Redesigning a minibinder against a bacterial SRPBCC family protein

The target was a bacterial SRPBCC family protein with this sequence: MAELIVRKTIYISAPPLKVWSTITSPSAIRRWMLVEPALESDGPLQLGDRIRWNDDHGKTYLTGTVVTLDPLQKLVLALEDIGWQRKARPEEVTYALALSESDGGSRLAFMLGDLAIDPQGQQWFDAYSASEELAIIKAMVEDQP

The starting binder had this sequence: MDKEKEEELEELIKKIAELAKKAKKKLKSKDPSDRREIKKELSKLLSKVNKQIDEYEEENQDPSSAVRFLYFLAKQLKKLIAR

Here is the predicted structure of the unmutated complex.
Amino acid sequence: MAELIVRKTIYISAPPLKVWSTITSPSAIRRWMLVEPALESDGPLQLGDRIRWNDDHGKTYLTGTVVTLDPLQKLVLALEDIGWQRKARPEEVTYALALSESDGGSRLAFMLGDLAIDPQGQQWFDAYSASEELAIIKAMVEDQP
Amino acid sequence: MDKEKEEELEELIKKIAELAKKAKKKLKSKDPSDRREIKKELSKLLSKVNKQIDEYEEENQDPSSAVRFLYFLAKQLKKLIAR
């Protein structure tokens, strides 16, 4: 079966610290993520934190656990979905953001996958390939005085 | 969940998602008449999605992964129509 891995990158004309703050802040996360998650605290994400996605009836169907938190460099969520027909291996499906300094600003890379485990994996791949979360992060960061 | 009904739902999701993707590209047209026509098409797709959600909710079943994607799709269609 073909891999379903979303990979996107963007240049942001702002220092990595401002980008990192937006990536890890719960209030910002609720604004830039394609699907708005539930977060338990208002403080920046920490290693081991869980991000939950709930359906319209309040039931959690997807959980992301922070398994990598390298300040100013990398955030990785290990995903688990109750609709998958098998349990994913550790870190088999990840939602990842990688940040580096580039040309006086920042380069932000997004990776999501492998979505092949999901019964709607192709549809989620298409949605996340076309989604604008990186552009939203860019606008949020660059619009700050 | 009825297997035949689940398979029909998954096929419907694929068709609606493809149509929504094509319509999203057409929303970039600078002709207001084109944008209005495409929004009408998106509204028809949203009605189909809502009908499937309503049928599911009448059966009082836990959401399947396909129905959860329908909820996401309805929200995305609403956003596109509102642009």

All structures and binding outcomes described here came from computed predictions, not from measurements.

Trial 1 made the edits D31T+Q76I, which were predicted to weaken binding greatly. Binder position 31, in a loop, had no steady target contact either way. In helix 3, Q76 had only grazed target L34, whereas I76 packed against it. Elsewhere, binder R68 traded a salt bridge with target D55 for one with D81, and binder Y71 lost its hydrogen bond to target H57. These changes did not clearly explain so large a loss, and neither edit could be blamed alone. The starting design remained the parent, the best design so far and the basis for the next trial.

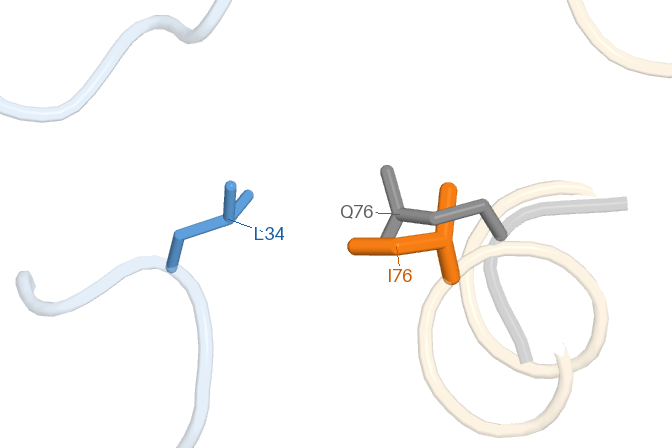
Q76I is shown beside target L34, with the old side chain gray, the new one orange and target residues blue, as in all the close-ups. Each close-up shows one of several predicted models, with close polar atoms joined by dashes; the text goes by what most predictions agree on, which may be fewer bonds.

In trial 2, F72N was predicted to weaken binding severely. The phenylalanine, on helix 3, had packed against target L34, V35, W124 and A127, a hydrophobic group of residues. With asparagine, the binder could no longer be placed with confidence. A small polar amide probably could neither cover this surface nor make up for the water it would shed there.

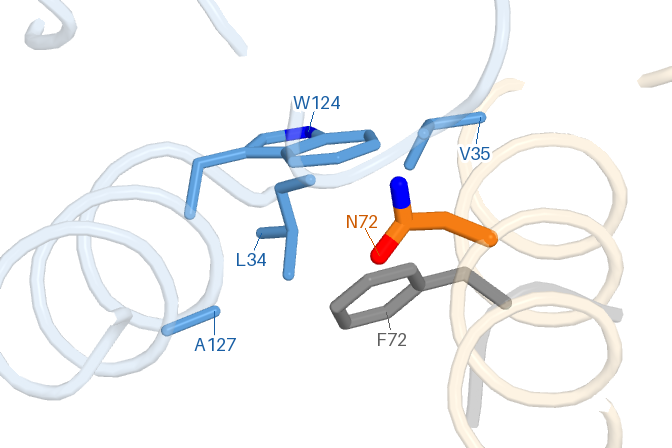
F72N is shown with target L34, V35, W124 and A127.

Trial 3 combined E10Q+S65W, and predicted binding again weakened sharply. Binder E10, on helix 1, had lain just within reach of target Q120, while S65, on helix 3, had formed a hydrogen bond to it. The variant had no reliable bound structure. Tryptophan may have been too bulky for the serine's place, but the two edits were not tested apart.

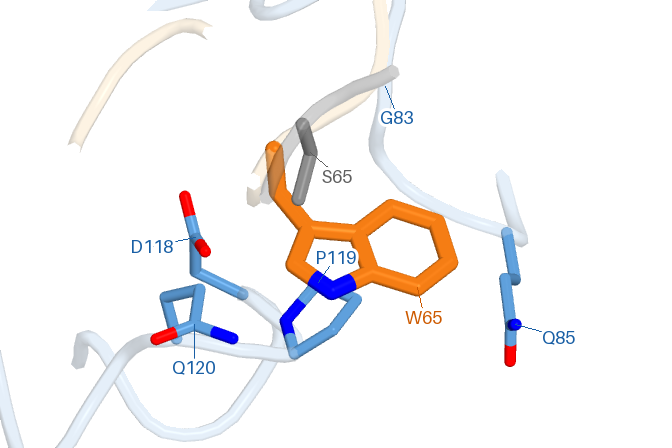
S65W is shown with target G83, Q85, D118, P119 and Q120.

F69R, in trial 4, was predicted to weaken binding by a wide margin. F69 had packed from helix 3 against target Q120, Q123 and W124, and with arginine the binder's placement became uncertain. Burying a charge against a tryptophan and two neutral glutamines was probably costly. The starting design was still the parent.

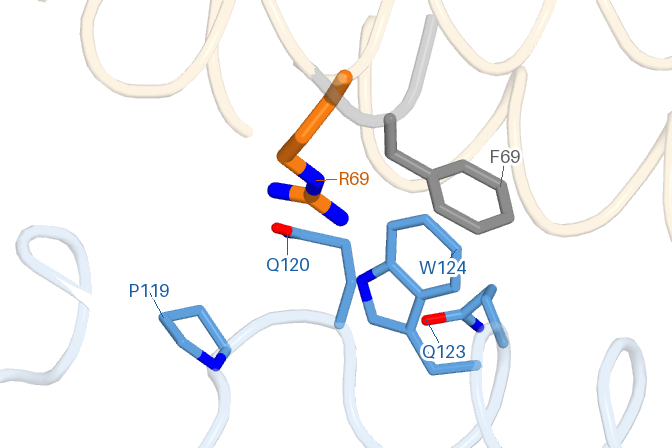
F69R, laid onto the parent's pose, is shown with target P119, Q120, Q123 and W124.

Trial 5 made F69I at the same position and was predicted to strengthen binding. Isoleucine packed on the same target residues as phenylalanine, but the binder shifted. Near its amino terminus, M1 reached target Q120, E6 formed a hydrogen bond to target Q123, and L9 packed on Q123 too. Binder R68 lost its salt bridge to target D55, along with its unfavorable closeness to target K59. A smaller side chain that stayed hydrophobic may have let helix 1 settle against the target. This variant became the parent.

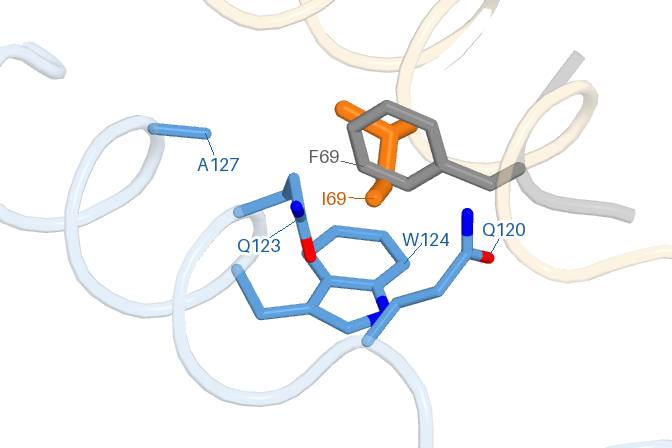
F69I is shown with target Q120, Q123, W124 and A127.

Trial 6 applied the same substitution one helical turn along, F72I, and was predicted to weaken binding greatly. In the parent, F72 reached target L34, V35, W124, A127, Y128 and S131. Isoleucine kept L34, V35 and W124 but lost the rest. Together with F72N, this suggested that hydrophobicity alone was not enough here, and that the site needed the reach and breadth of the ring. The edit was discarded.

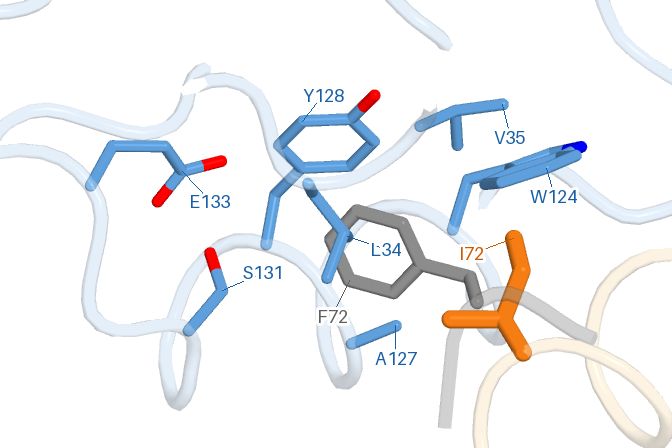
F72I is shown with target L34, V35, W124, A127, Y128, S131 and E133.

With L9Y, trial 7 was predicted to weaken binding. The leucine on helix 1 had packed against target Q123, whereas tyrosine found no steady partner. Binder E6 moved its hydrogen bond from target Q123 to Q120, and binder I13 lost contact with target D126. The larger ring may have unsettled helix 1, and a new salt bridge from binder R83 to target E132 evidently did not compensate. L9 was retained.

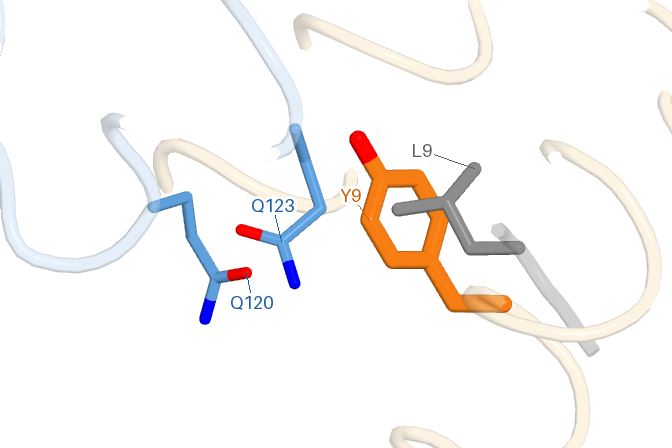
L9Y is shown with target Q120 and Q123.

Trial 8 introduced A66I+R68H, a pair predicted to strengthen binding. At the start of helix 3, A66 had scarcely reached target Q120, and the longer isoleucine packed against it. H68 kept the arginine's packing on target Y61 and W124 but gave up its salt bridge to D81, which suggested that this bridge was dispensable. Binder E6 also switched its hydrogen bond from target Q123 to Q120. Better packing around Q120 was a plausible cause, although neither edit could be credited separately. Both passed into the new parent.

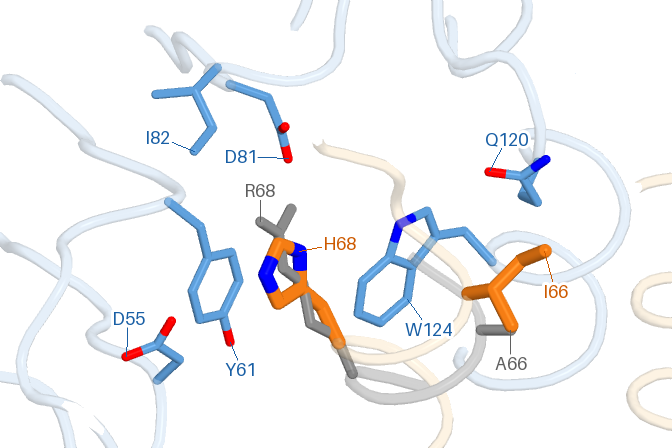
A66I+R68H is shown with target D55, Y61, D81, I82, Q120 and W124.

In trial 9, A20I+K24Q was predicted to strengthen binding. Both positions lay on helix 1. A20 had only brushed target E132, whereas I20 packed on target A130. K24 had formed a salt bridge with E132, and Q24 instead packed against that residue and made hydrogen bonds to it and to the backbone of A130. Binder E10, A17 and K21 gained packing on target Q123, D126 and A130, respectively, although L9 left Q123. Close packing and hydrogen bonds along the helix may have been worth more than an ion pair, which water can screen. The edits were carried forward together, their separate contributions unknown.

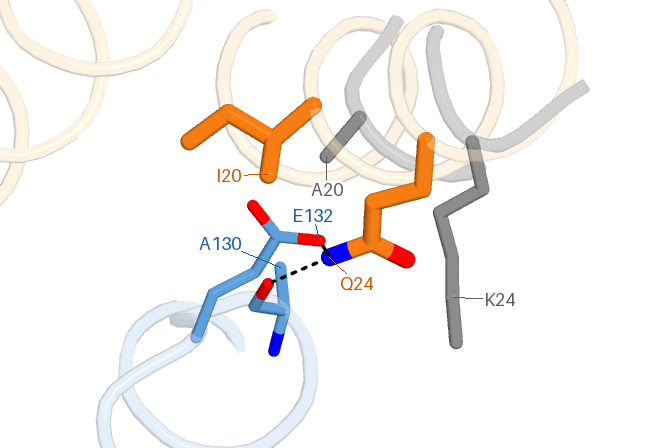
A20I+K24Q is shown with target A130 and E132, with the old binder laid onto the new pose.

Trial 10 tested A17N, which was predicted to weaken binding sharply. The alanine on helix 1 had packed against target D126, and asparagine touched both D126 and A127. However, binder E10 lost target Q123, binder I20 lost target A130, and binder Q76 lost its hydrogen bond to the backbone of target E132. The larger side chain probably acted as a wedge where the helix needed to lie close. The parent kept A17.

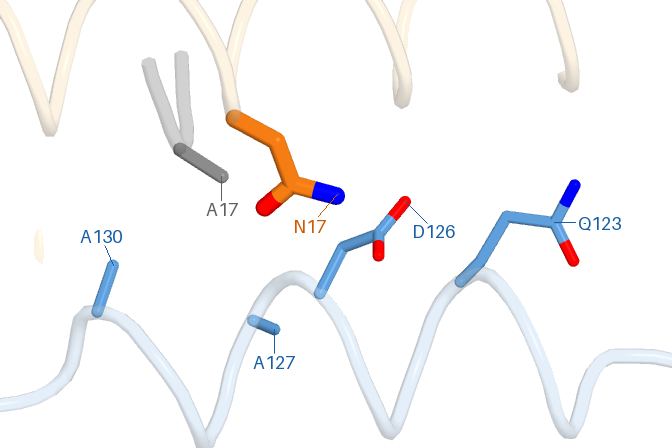
A17N is shown with target Q123, D126, A127 and A130.

For A17N+E57Y in trial 11, the prediction was weaker binding than the parent's, though less markedly than with A17N alone. N17 packed on target D126, and binder E10 and I20 again lost their contacts, as did K21. On helix 2, E57 had sat near the like charge of target D56. Tyrosine removed that repulsion, formed a hydrogen bond to target D55 and packed on target H57. E57Y thus appeared to offset some of the cost of A17N, but it was never tested alone, and neither edit was kept.

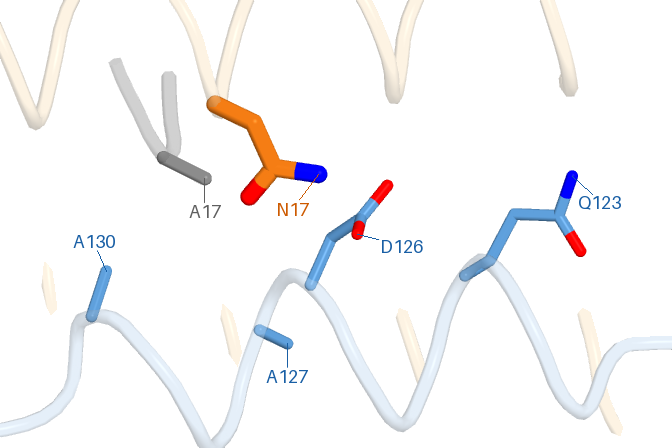
A17N, one of the two edits in this trial, is shown with target Q123, D126, A127 and A130.

Trial 12, A17L+H68E, was predicted to weaken binding greatly. L17 still packed on target D126, and E68 on target Y61 and W124. Yet binder E10 and I13 lost target Q123, and I20 once more lost target A130. The resemblance to the asparagine variants suggested that size, more than polarity, was the difficulty at position 17. Glutamate at 68 also added negative charge to a region near target D55 and D81, so either edit could have contributed. The parent stayed as it was.

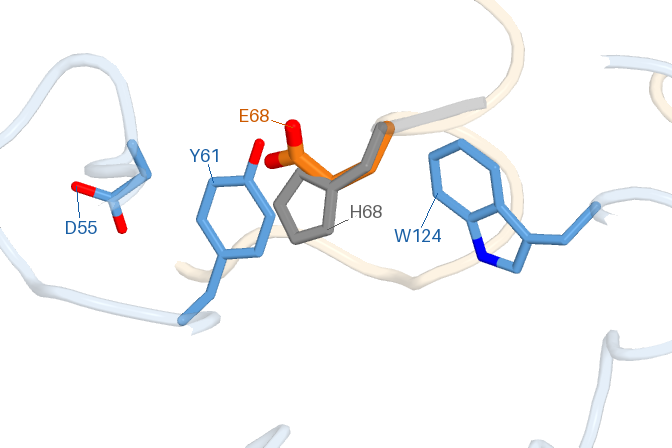
H68E is shown with target D55, Y61 and W124.

The edits in trial 13, I66V+L80F, were predicted to weaken binding. Valine still packed on target Q120, and on helix 3 F80 packed on target E132, which leucine had hardly reached. On helix 1, however, E6 lost its hydrogen bond to target Q120, A17 lost target D126, and E10 left target Q123 and came near the like charge of D126. Either the shorter valine or the bulkier phenylalanine might have displaced the helix. Both were rejected.

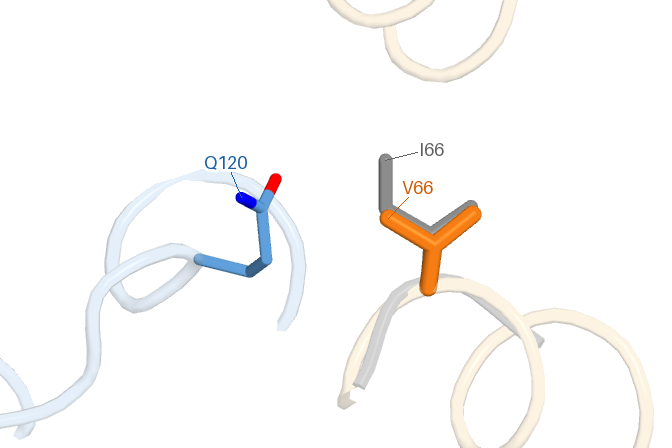
I66V is shown with target Q120.

Trial 14 made E6L+L80M and left predicted binding about the same. Leucine on helix 1 could not keep the hydrogen bond from E6 to target Q120 and only skimmed that residue. M80, like the leucine before it, made little contact with target E132, while binder Q76 gained a hydrogen bond to E132. Both positions seemed peripheral, although opposing effects could have cancelled. The parent was unchanged.

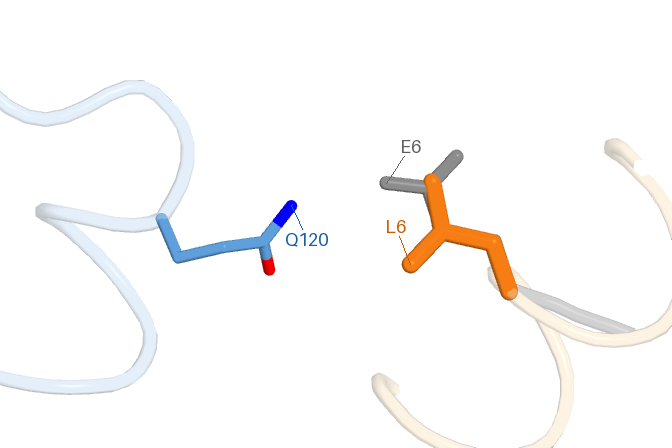
E6L is shown with target Q120.

E6Q alone, in trial 15, had no appreciable effect on predicted binding. Glutamine also lost the hydrogen bond to target Q120 and only grazed it. With the previous trial, this suggested that the bond added little, perhaps because water could satisfy the same groups. E6 stayed in the parent.

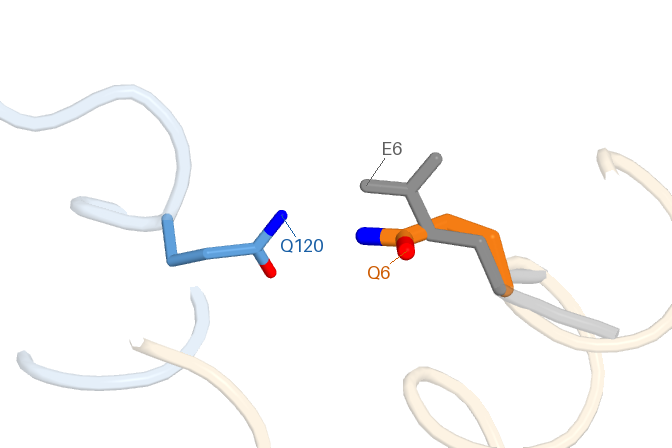
E6Q is shown with target Q120.

In trial 16, S64P left predicted binding essentially unchanged. This binder position lay in the loop before helix 3, and neither residue had a steady target contact. Proline can stiffen a loop, but no benefit appeared, and the edit was not kept.

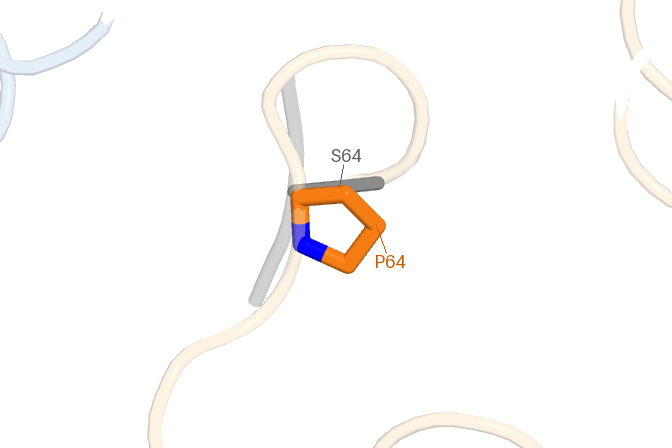
S64P is shown with no target residue close enough to be drawn.

Trial 17 made Y71M, with much the same predicted binding as the parent. Tyrosine had packed from helix 3 on target V35, whereas methionine packed on target D56. One modest contact apparently replaced another, so this position, unlike its neighbor F72, did not seem to need a ring. The edit was not adopted.

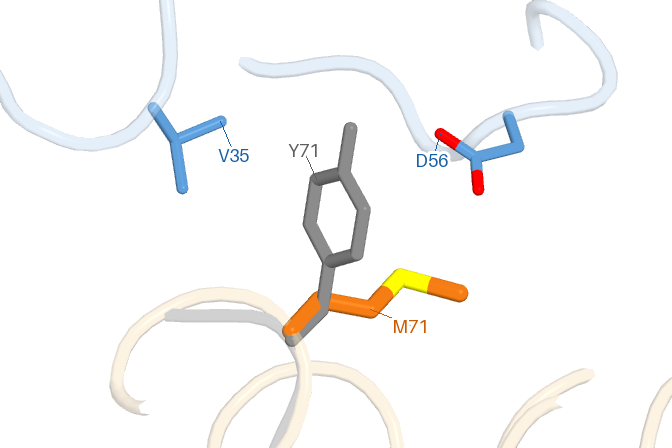
Y71M is shown with target V35 and D56.

The best design was therefore the parent established in trial 9, carrying A20I+K24Q+A66I+R68H+F69I. It had a confidently modelled interface and was predicted to bind far more strongly than the starting design.

Its sequence was: MDKEKEEELEELIKKIAELIKKAQKKLKSKDPSDRREIKKELSKLLSKVNKQIDEYEEENQDPSSIVHILYFLAKQLKKLIAR

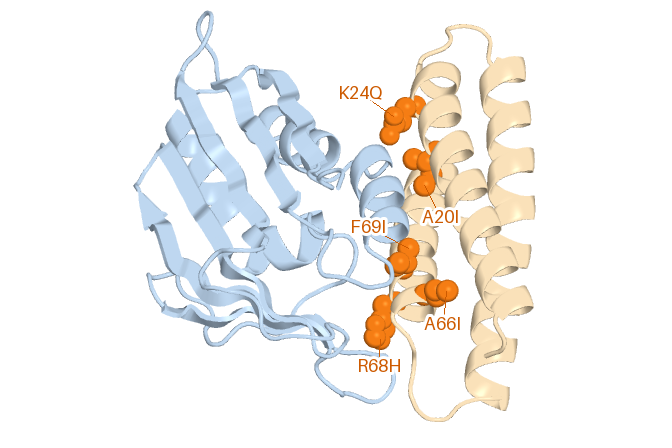
The whole final complex is shown with the target pale blue, the binder pale orange and the side chains that differ from the start as orange spheres.

Against this target, the predictions favored a hydrophobic center supplied by binder helix 3. Position 72 was best served by phenylalanine, spanning target L34, V35, W124, A127, Y128 and S131, and tolerated neither asparagine nor isoleucine. Position 69 favored a compact hydrophobic residue against target Q123 and W124, with isoleucine preferred to phenylalanine and arginine strongly disfavored. Isoleucine at 66 against target Q120 and histidine at 68 against target Y61 and W124 were favored as a pair.

The predictions also favored helix 1 lying close along the target from Q123 to E132, with a small alanine at 17 and the pairing of isoleucine at 20 for packing with glutamine at 24 for hydrogen bonds. Binder positions 6, 64 and 71 tolerated the substitutions tried. Larger residues at 17 and tyrosine at 9 were best avoided, as were, on the less certain evidence of paired edits, tryptophan at 65 and glutamate at 68. Overall, the predictions favored side chains sized to let both helices sit against the target, even at the price of a salt bridge.